# Design review: a nanobody against a Paenibacillus DUF7716 protein

A loop tyrosine was the landmark of the site on this target, a DUF7716 domain-containing protein from Paenibacillus. In the starting model, the framework and CDR2 of a 118-residue nanobody gathered around it, while CDR3 lay against a helix.

Target sequence, possibly one domain of the protein: MDKLLKFEEVLLYSNKFSWADSLFLPVSKDWSISSYCAVLNMDDLEDDEELPQFALENNLIYALNMSDVQDMVKNAKEQRPELSVFELFDAFLYYYQNDAFMLFE

Starting nanobody: EVQLQASGGGLVQPGGSLRLSCAASGIIVSDMAMSWYRQAPGKQREVVATIFSDGSIMYQDSVEGRFTISRDMAKNTVYLQMNSLKPEDTAVYFCNAQDIWRPGEGYWGQGTQVTVSS

Co-folded model of the target and the binder:
Amino acid sequence: MDKLLKFEEVLLYSNKFSWADSLFLPVSKDWSISSYCAVLNMDDLEDDEELPQFALENNLIYALNMSDVQDMVKNAKEQRPELSVFELFDAFLYYYQNDAFMLFE
Amino acid sequence: EVQLQASGGGLVQPGGSLRLSCAASGIIVSDMAMSWYRQAPGKQREVVATIFSDGSIMYQDSVEGRFTISRDMAKNTVYLQMNSLKPEDTAVYFCNAQDIWRPGEGYWGQGTQVTVSS
């Protein structure tokens, strides 16, 4: 069932979500750990749809595939086992902007 | 100063139960995302259960239905009730608090060892 989540929930529990789904975040791009977001399946889109209806109704845009989020989180934890959710968020933004893993040194 | 004191670990047979406690001072548990993490030898530390400041709860899939996180506001304490324990639950368990007022820092308690073996 499609529902709004807080981004901190997705960052902390990324492995609960299907790798085949996609992360959607607010169109405003003033993202934070408290941003409402969604993890949605894009396989059921109609031919004339670019985004799931739930994303449109909640002013969300595509950000990353969940497989990329999961890889980013795994990489960050391998560097520092005691990461805060704020540091995971920083690593997410770096990955989103650079298509590369953030280094924590 | 923030202090998180985790306790309640021990040796238990498969199918048994333990209750972990995390007594907090220097913070108010209802203002924090309070989590239990665990780390088995040679593995990454992983989140197990979280109670967020708004009272919503998330569990890792491998423990959902067996573990229950709760908090007692009067005692400023977070609990993890662990039922139906399995050998794969063997790990050091850590209490964590993420402070929404002081971004960039989490607070960690000492680990408490949980060992599930016959």

All structures and binding outcomes were computed, not measured. Numbering is sequential along each chain and follows no antibody scheme. Each variant was made from the best design up to that point, called the parent.

## 1. I100L

With I100L in CDR3, predicted affinity climbed sharply. Isoleucine had only grazed target F86, whereas leucine rested against target I33. Moving the branch point away from the backbone may have improved the hydrophobic fit, even though binder D54 lost its salt bridge to target K6. This variant became the parent.

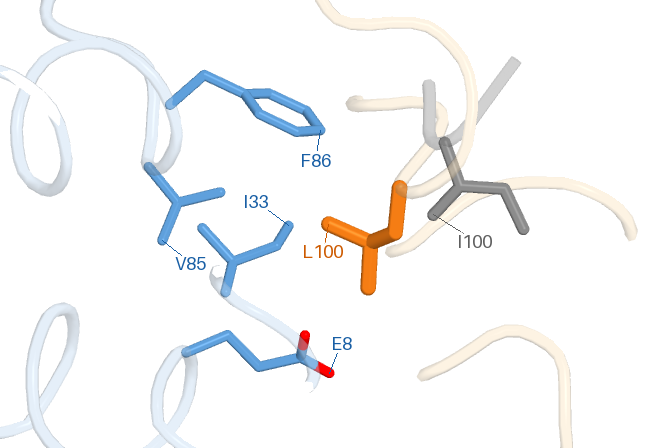
I100L beside target E8, I33, V85 and F86, with the old side chain gray, the new one orange and target residues blue. Each close-up shows one of several predicted models, with close polar atoms joined by dashes; the text goes by what most predictions agree on, which may be fewer bonds.

## 2. Q98E and P103K

The Q98E, P103K variant had far lower predicted affinity than the parent and was dropped. Both original CDR3 residues had leaned on target F86. No reliable binding mode emerged, so contacts could not explain the loss or assign it to either swap.

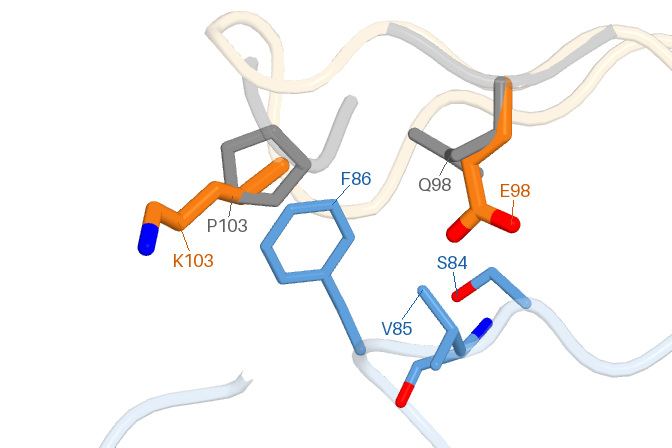
Q98E and P103K laid onto the parent's pose, near target S84, V85 and F86.

## 3. T50S and F52L

Together, T50S and F52L in CDR2 appeared highly detrimental to modelled binding, and the parent stood. Binder T50 had hydrogen-bonded to target Y13 and nestled against it, while F52 covered target E8 and E9. The variant could not be placed with confidence, perhaps because both smaller side chains offered less packing surface.

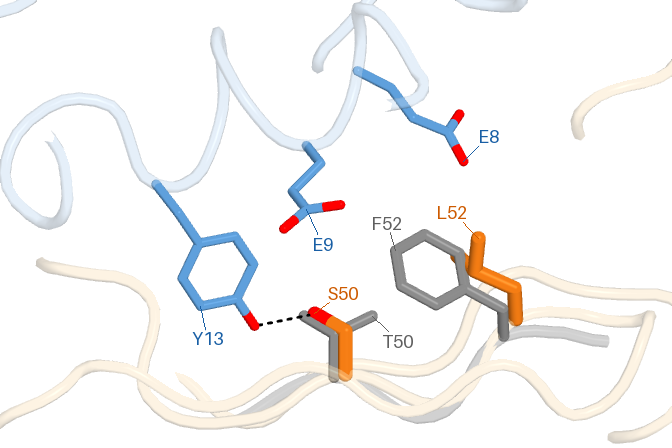
T50S and F52L near target E8, E9 and Y13.

## 4. L100I and P103N

Combining L100I with P103N was predicted to reduce affinity greatly, and neither was kept. Isoleucine retained target I33 and reached E8, and binder Q98 gained target V85, but asparagine only brushed target F86, where proline had sat. Weaker coverage of that ring may have compounded the cost of giving up leucine.

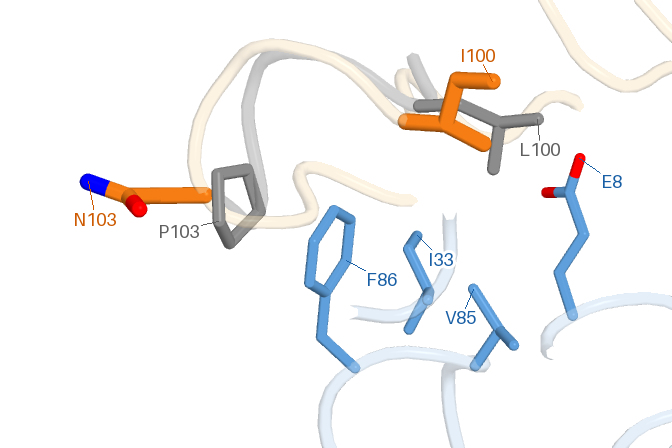
L100I and P103N near target E8, I33, V85 and F86.

## 5. L100I and P103R

The verdict on L100I with P103R was poorer predicted binding, leaving the parent in place. Isoleucine still met target I33, arginine kept target F86 and formed a salt bridge with D90, and binder D54 regained target K6. This design differed from variant 4 only at position 103, so its milder loss suggested that arginine suited the spot better than asparagine.

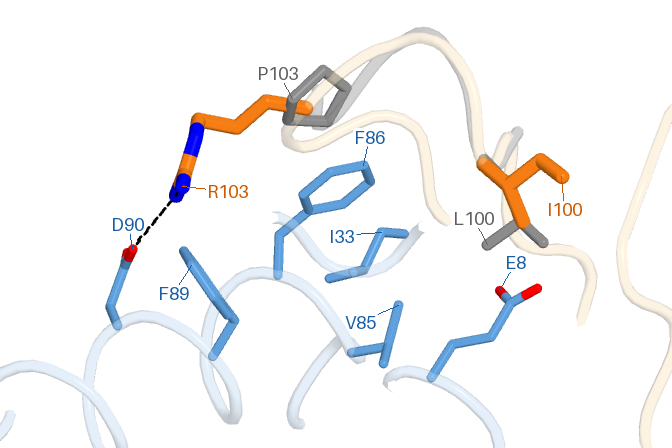
L100I and P103R near target I33, F86 and D90.

## 6. M58V

M58V registered a steep fall in predicted affinity and was discarded. This CDR2 methionine had spanned target E9, Y13 and K16, with a backbone hydrogen bond to Y13. Short, β-branched valine may have been unable to cover that stretch, though no dependable complex was available to check.

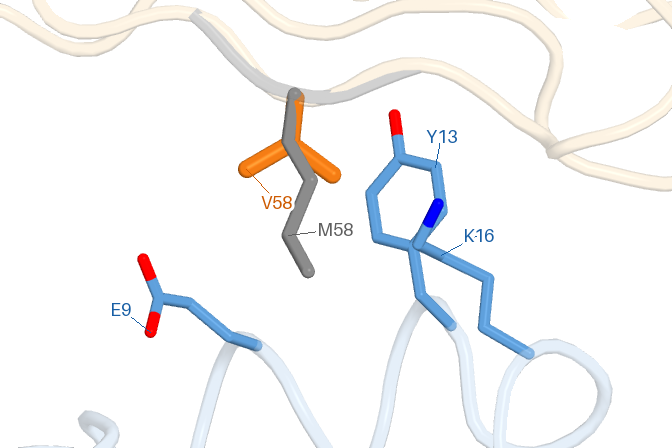
M58V laid onto the parent's pose, near target E9, Y13 and K16.

## 7. M58L

With M58L, predicted affinity dropped heavily, so methionine stayed. Leucine is similarly hydrophobic and close in size, yet the binder's placement was again uncertain. Both swaps at this position suggested that the surface across target E9, Y13 and K16 favored a flexible, unbranched chain.

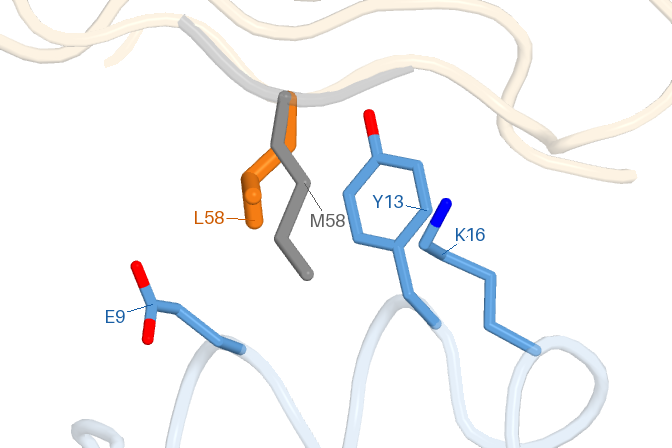
M58L laid onto the parent's pose, near target E9, Y13 and K16.

## 8. D99N and P103R

The D99N, P103R variant had higher predicted affinity and became the parent. Arginine preserved proline's contact with target F86 and added a salt bridge to D90, a natural use of its aliphatic stem and charged tip. Binder residue 99 only skimmed F86 before and after. Removing its charge may have helped near an acidic surface, but the swaps were not separated.

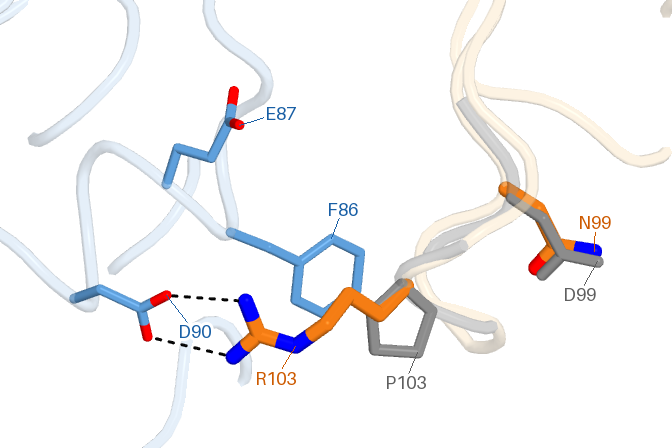
D99N and P103R near target F86, E87 and D90.

## 9. N99S and R103I

N99S with R103I appeared very damaging to computed binding and was set aside. Binder N99 had made little contact, whereas R103 had engaged target F86 and D90. Isoleucine cannot form that salt bridge, a plausible cause, but a double swap without a trustworthy structure left the question open.

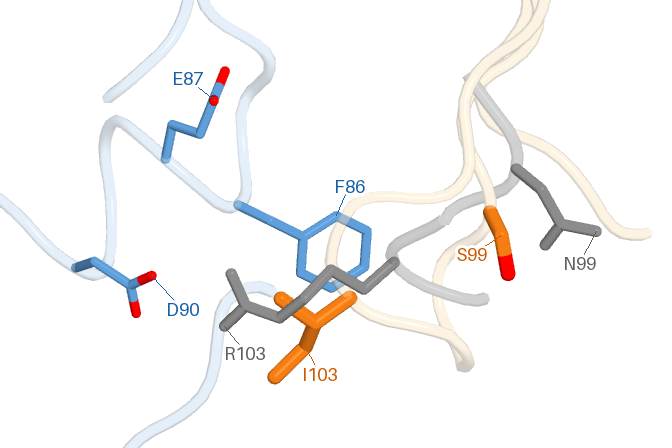
N99S and R103I near target F86, E87 and D90.

## 10. Q98E and G106N

Pairing Q98E with G106N was an affinity-enhancing change in the predictions, and both were carried forward. Binder residue 98 moved from target F86 to S84 and V85, hydrogen-bonding to the V85 backbone. Glutamate suits such a helix start, where backbone amides are often exposed.

Binder G106 had lacked a steady partner, while asparagine touched target S84 and hydrogen-bonded to the E82 backbone, as binder W108 now did too. Binder F52 also gained target L12, and L100 gained target V85. Neither swap could be credited alone.

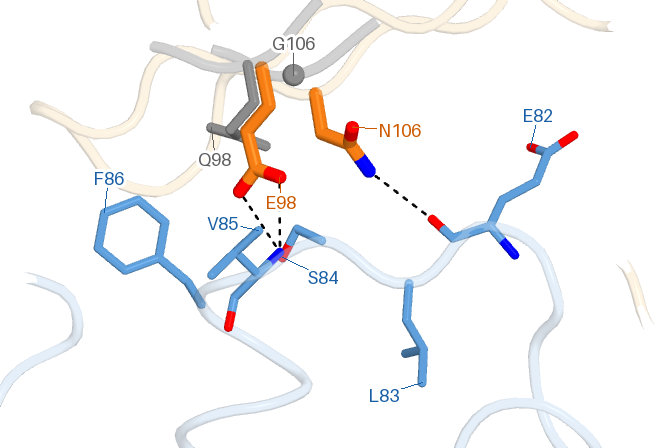
Q98E and G106N near target E82, S84, V85 and F86.

## 11. Y59W and E98K

For Y59W with E98K, the result was much poorer predicted binding, and neither was retained. In CDR2, tryptophan lost the backbone hydrogen bond to target K16 and hardly reached target W19. Lysine left target S84 and V85 for salt bridges with D68 and D71 and contact with F101. The binder shifted, losing its F52, E64 and L100 contacts with target L12, K16 and I33 respectively, which probably outweighed the new charge pairs.

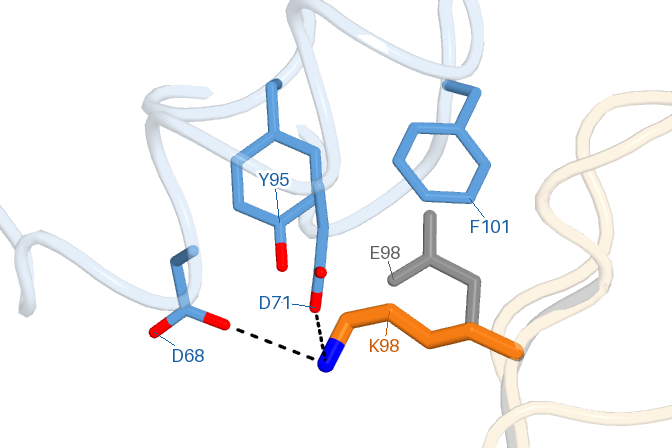
E98K near target D68, D71 and F101, with the parent laid onto the new pose.

## 12. F52L and E98G

F52L with E98G showed a large decline in predicted affinity and went no further. Binder F52 had lain against target E9 and L12, and E98 against target S84 and V85. The variant had no convincing docked arrangement, possibly because both patches were trimmed at once.

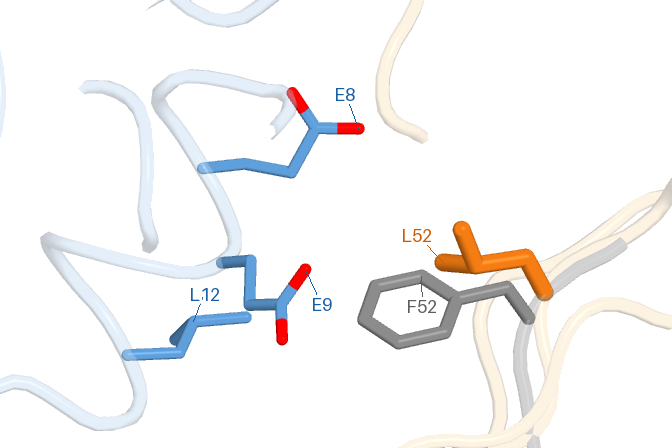
F52L near target E8, E9 and L12.

## 13. E98S and L100Y

When E98S and L100Y were made, predicted affinity fell far below that of the parent, which was kept. Tyrosine retained target E8, I33 and V85, but serine found no lasting partner, perhaps being too short to reach the V85 backbone. The binder also shifted, giving up contacts with target K77 and L12 and the hydrogen bond from its W108 to target E82.

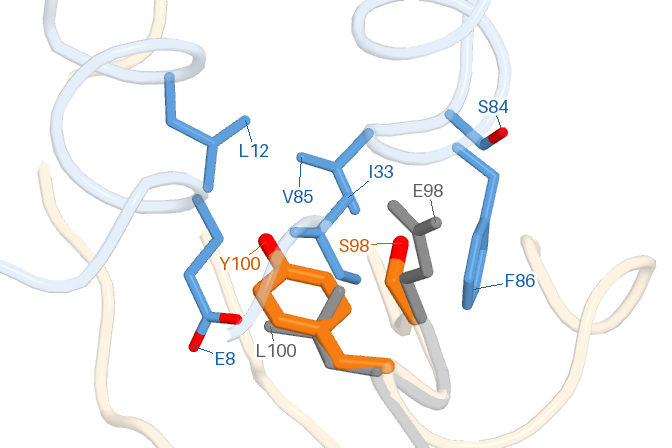
E98S and L100Y near target E8, I33, S84 and V85.

## 14. L100F

L100F appeared inconsequential for predicted binding, so leucine remained. Phenylalanine kept target E8, I33 and V85 and extended to L12. This largely hydrophobic patch seemed to have room for a ring without rewarding it.

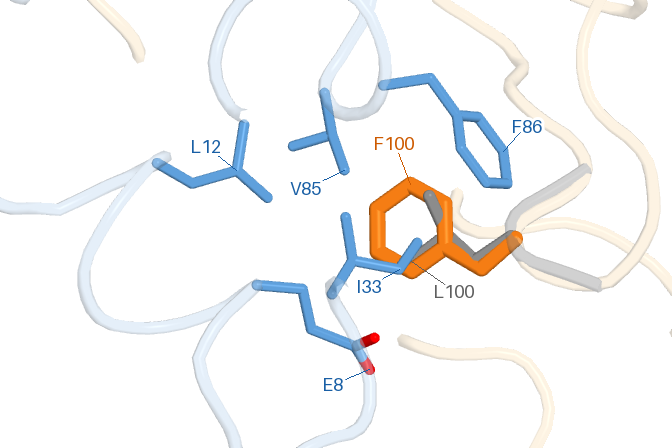
L100F near target E8, L12, I33 and V85.

## 15. R103G

R103G was a strongly affinity-reducing swap in the predictions and was rejected. It removed the side chain that had covered target F86 and paired with D90, and no credible complex resulted. Since proline had worked without a salt bridge, lost packing or a looser CDR3 probably contributed.

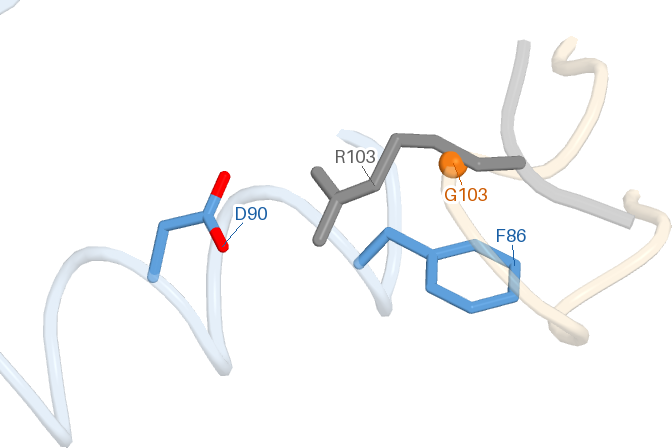
R103G laid onto the parent's pose, near target F86 and D90.

## 16. L100I and N106R

L100I with N106R came out with poorer modelled binding and was not adopted. Isoleucine held target I33 but lost E8 and V85. Arginine kept asparagine's contacts and added a hydrogen bond to the target L83 backbone. Despite other new contacts, binder Q44 lost target K74 and K77, and W108 lost its hydrogen bond to target E82. Variant 1 made isoleucine a likely contributor, leaving arginine's own effect unknown.

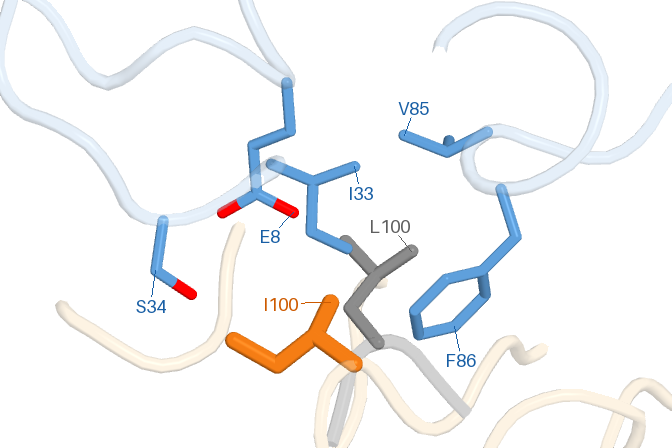
L100I near target E8, I33 and V85.

## 17. F52L and E98D

The F52L, E98D variant had much lower predicted affinity, and the parent stayed. Aspartate kept target S84 and the V85 backbone hydrogen bond but no longer packed against V85. Leucine lost target E9 and L12 and scarcely met E8. Binder Q44, M58 and W108 also shed contacts, although A49 gained a backbone hydrogen bond to target Y13. Reduced reach at either swapped position could have been responsible.

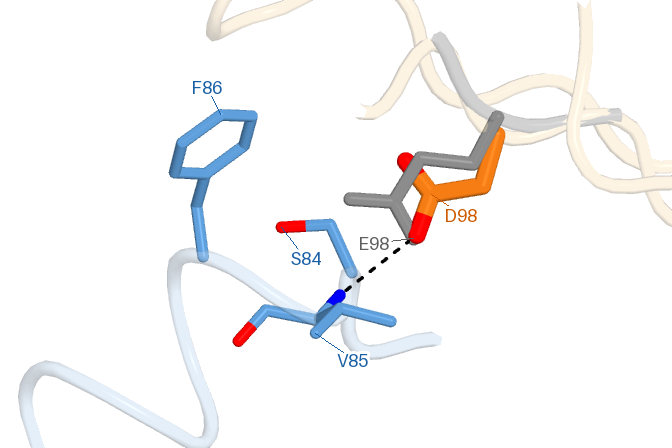
E98D near target S84, V85 and F86.

## 18. Y59L

Y59L left predicted affinity essentially flat, and tyrosine was retained. Both residues hydrogen-bonded to target K16 through their own backbone, which likely explained the tolerance. The bond had been lost with tryptophan, but there a second swap was present and the binder had shifted.

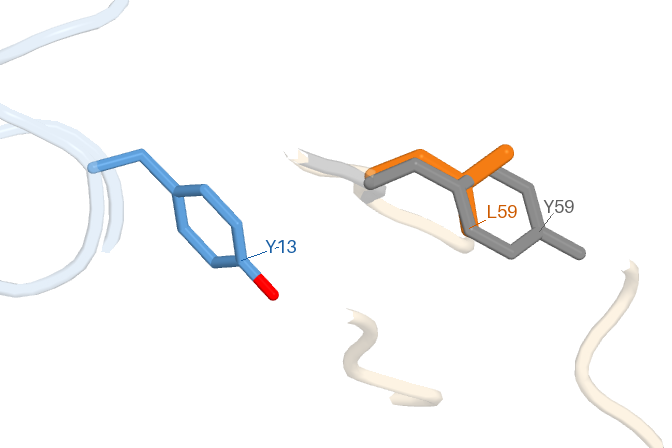
Y59L near target Y13.

## The final design

Variant 10 was the best overall, with far better predicted binding than the start. It carried Q98E, D99N, I100L, P103R and G106N, all in CDR3.

Final nanobody: EVQLQASGGGLVQPGGSLRLSCAASGIIVSDMAMSWYRQAPGKQREVVATIFSDGSIMYQDSVEGRFTISRDMAKNTVYLQMNSLKPEDTAVYFCNAENLWRRGENYWGQGTQVTVSS

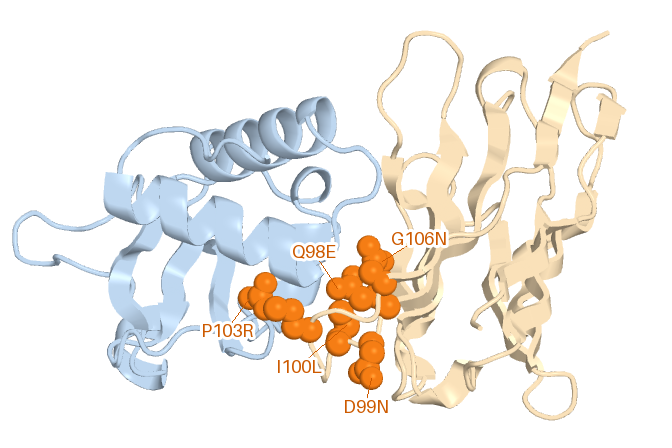
The final complex, with the target pale blue, the binder pale orange and side chains that differ from the start as orange spheres.

## What the target wanted

Around target Y13, the predictions favored the original CDR2: a hydrogen-bonding threonine at 50, an aromatic ring at 52 and flexible methionine at 58, though only the last was tested alone. The unvaried framework added salt bridges from D61 and E64 to target K16, and from R45 to target E82.

In CDR3, they favored leucine or phenylalanine at 100 against target I33 and V85, and arginine at 103 across target F86 and D90, introduced alongside a neutral N99. Glutamate at 98 and asparagine at 106 were favored as a pair, hydrogen-bonding to the target backbone at V85 and E82.

The predictions argued against valine or leucine at binder position 58, isoleucine at 100 and glycine at 103. On the weaker evidence of double swaps, they also disfavored leucine at 52 and replacing E98 with a shorter or positively charged side chain.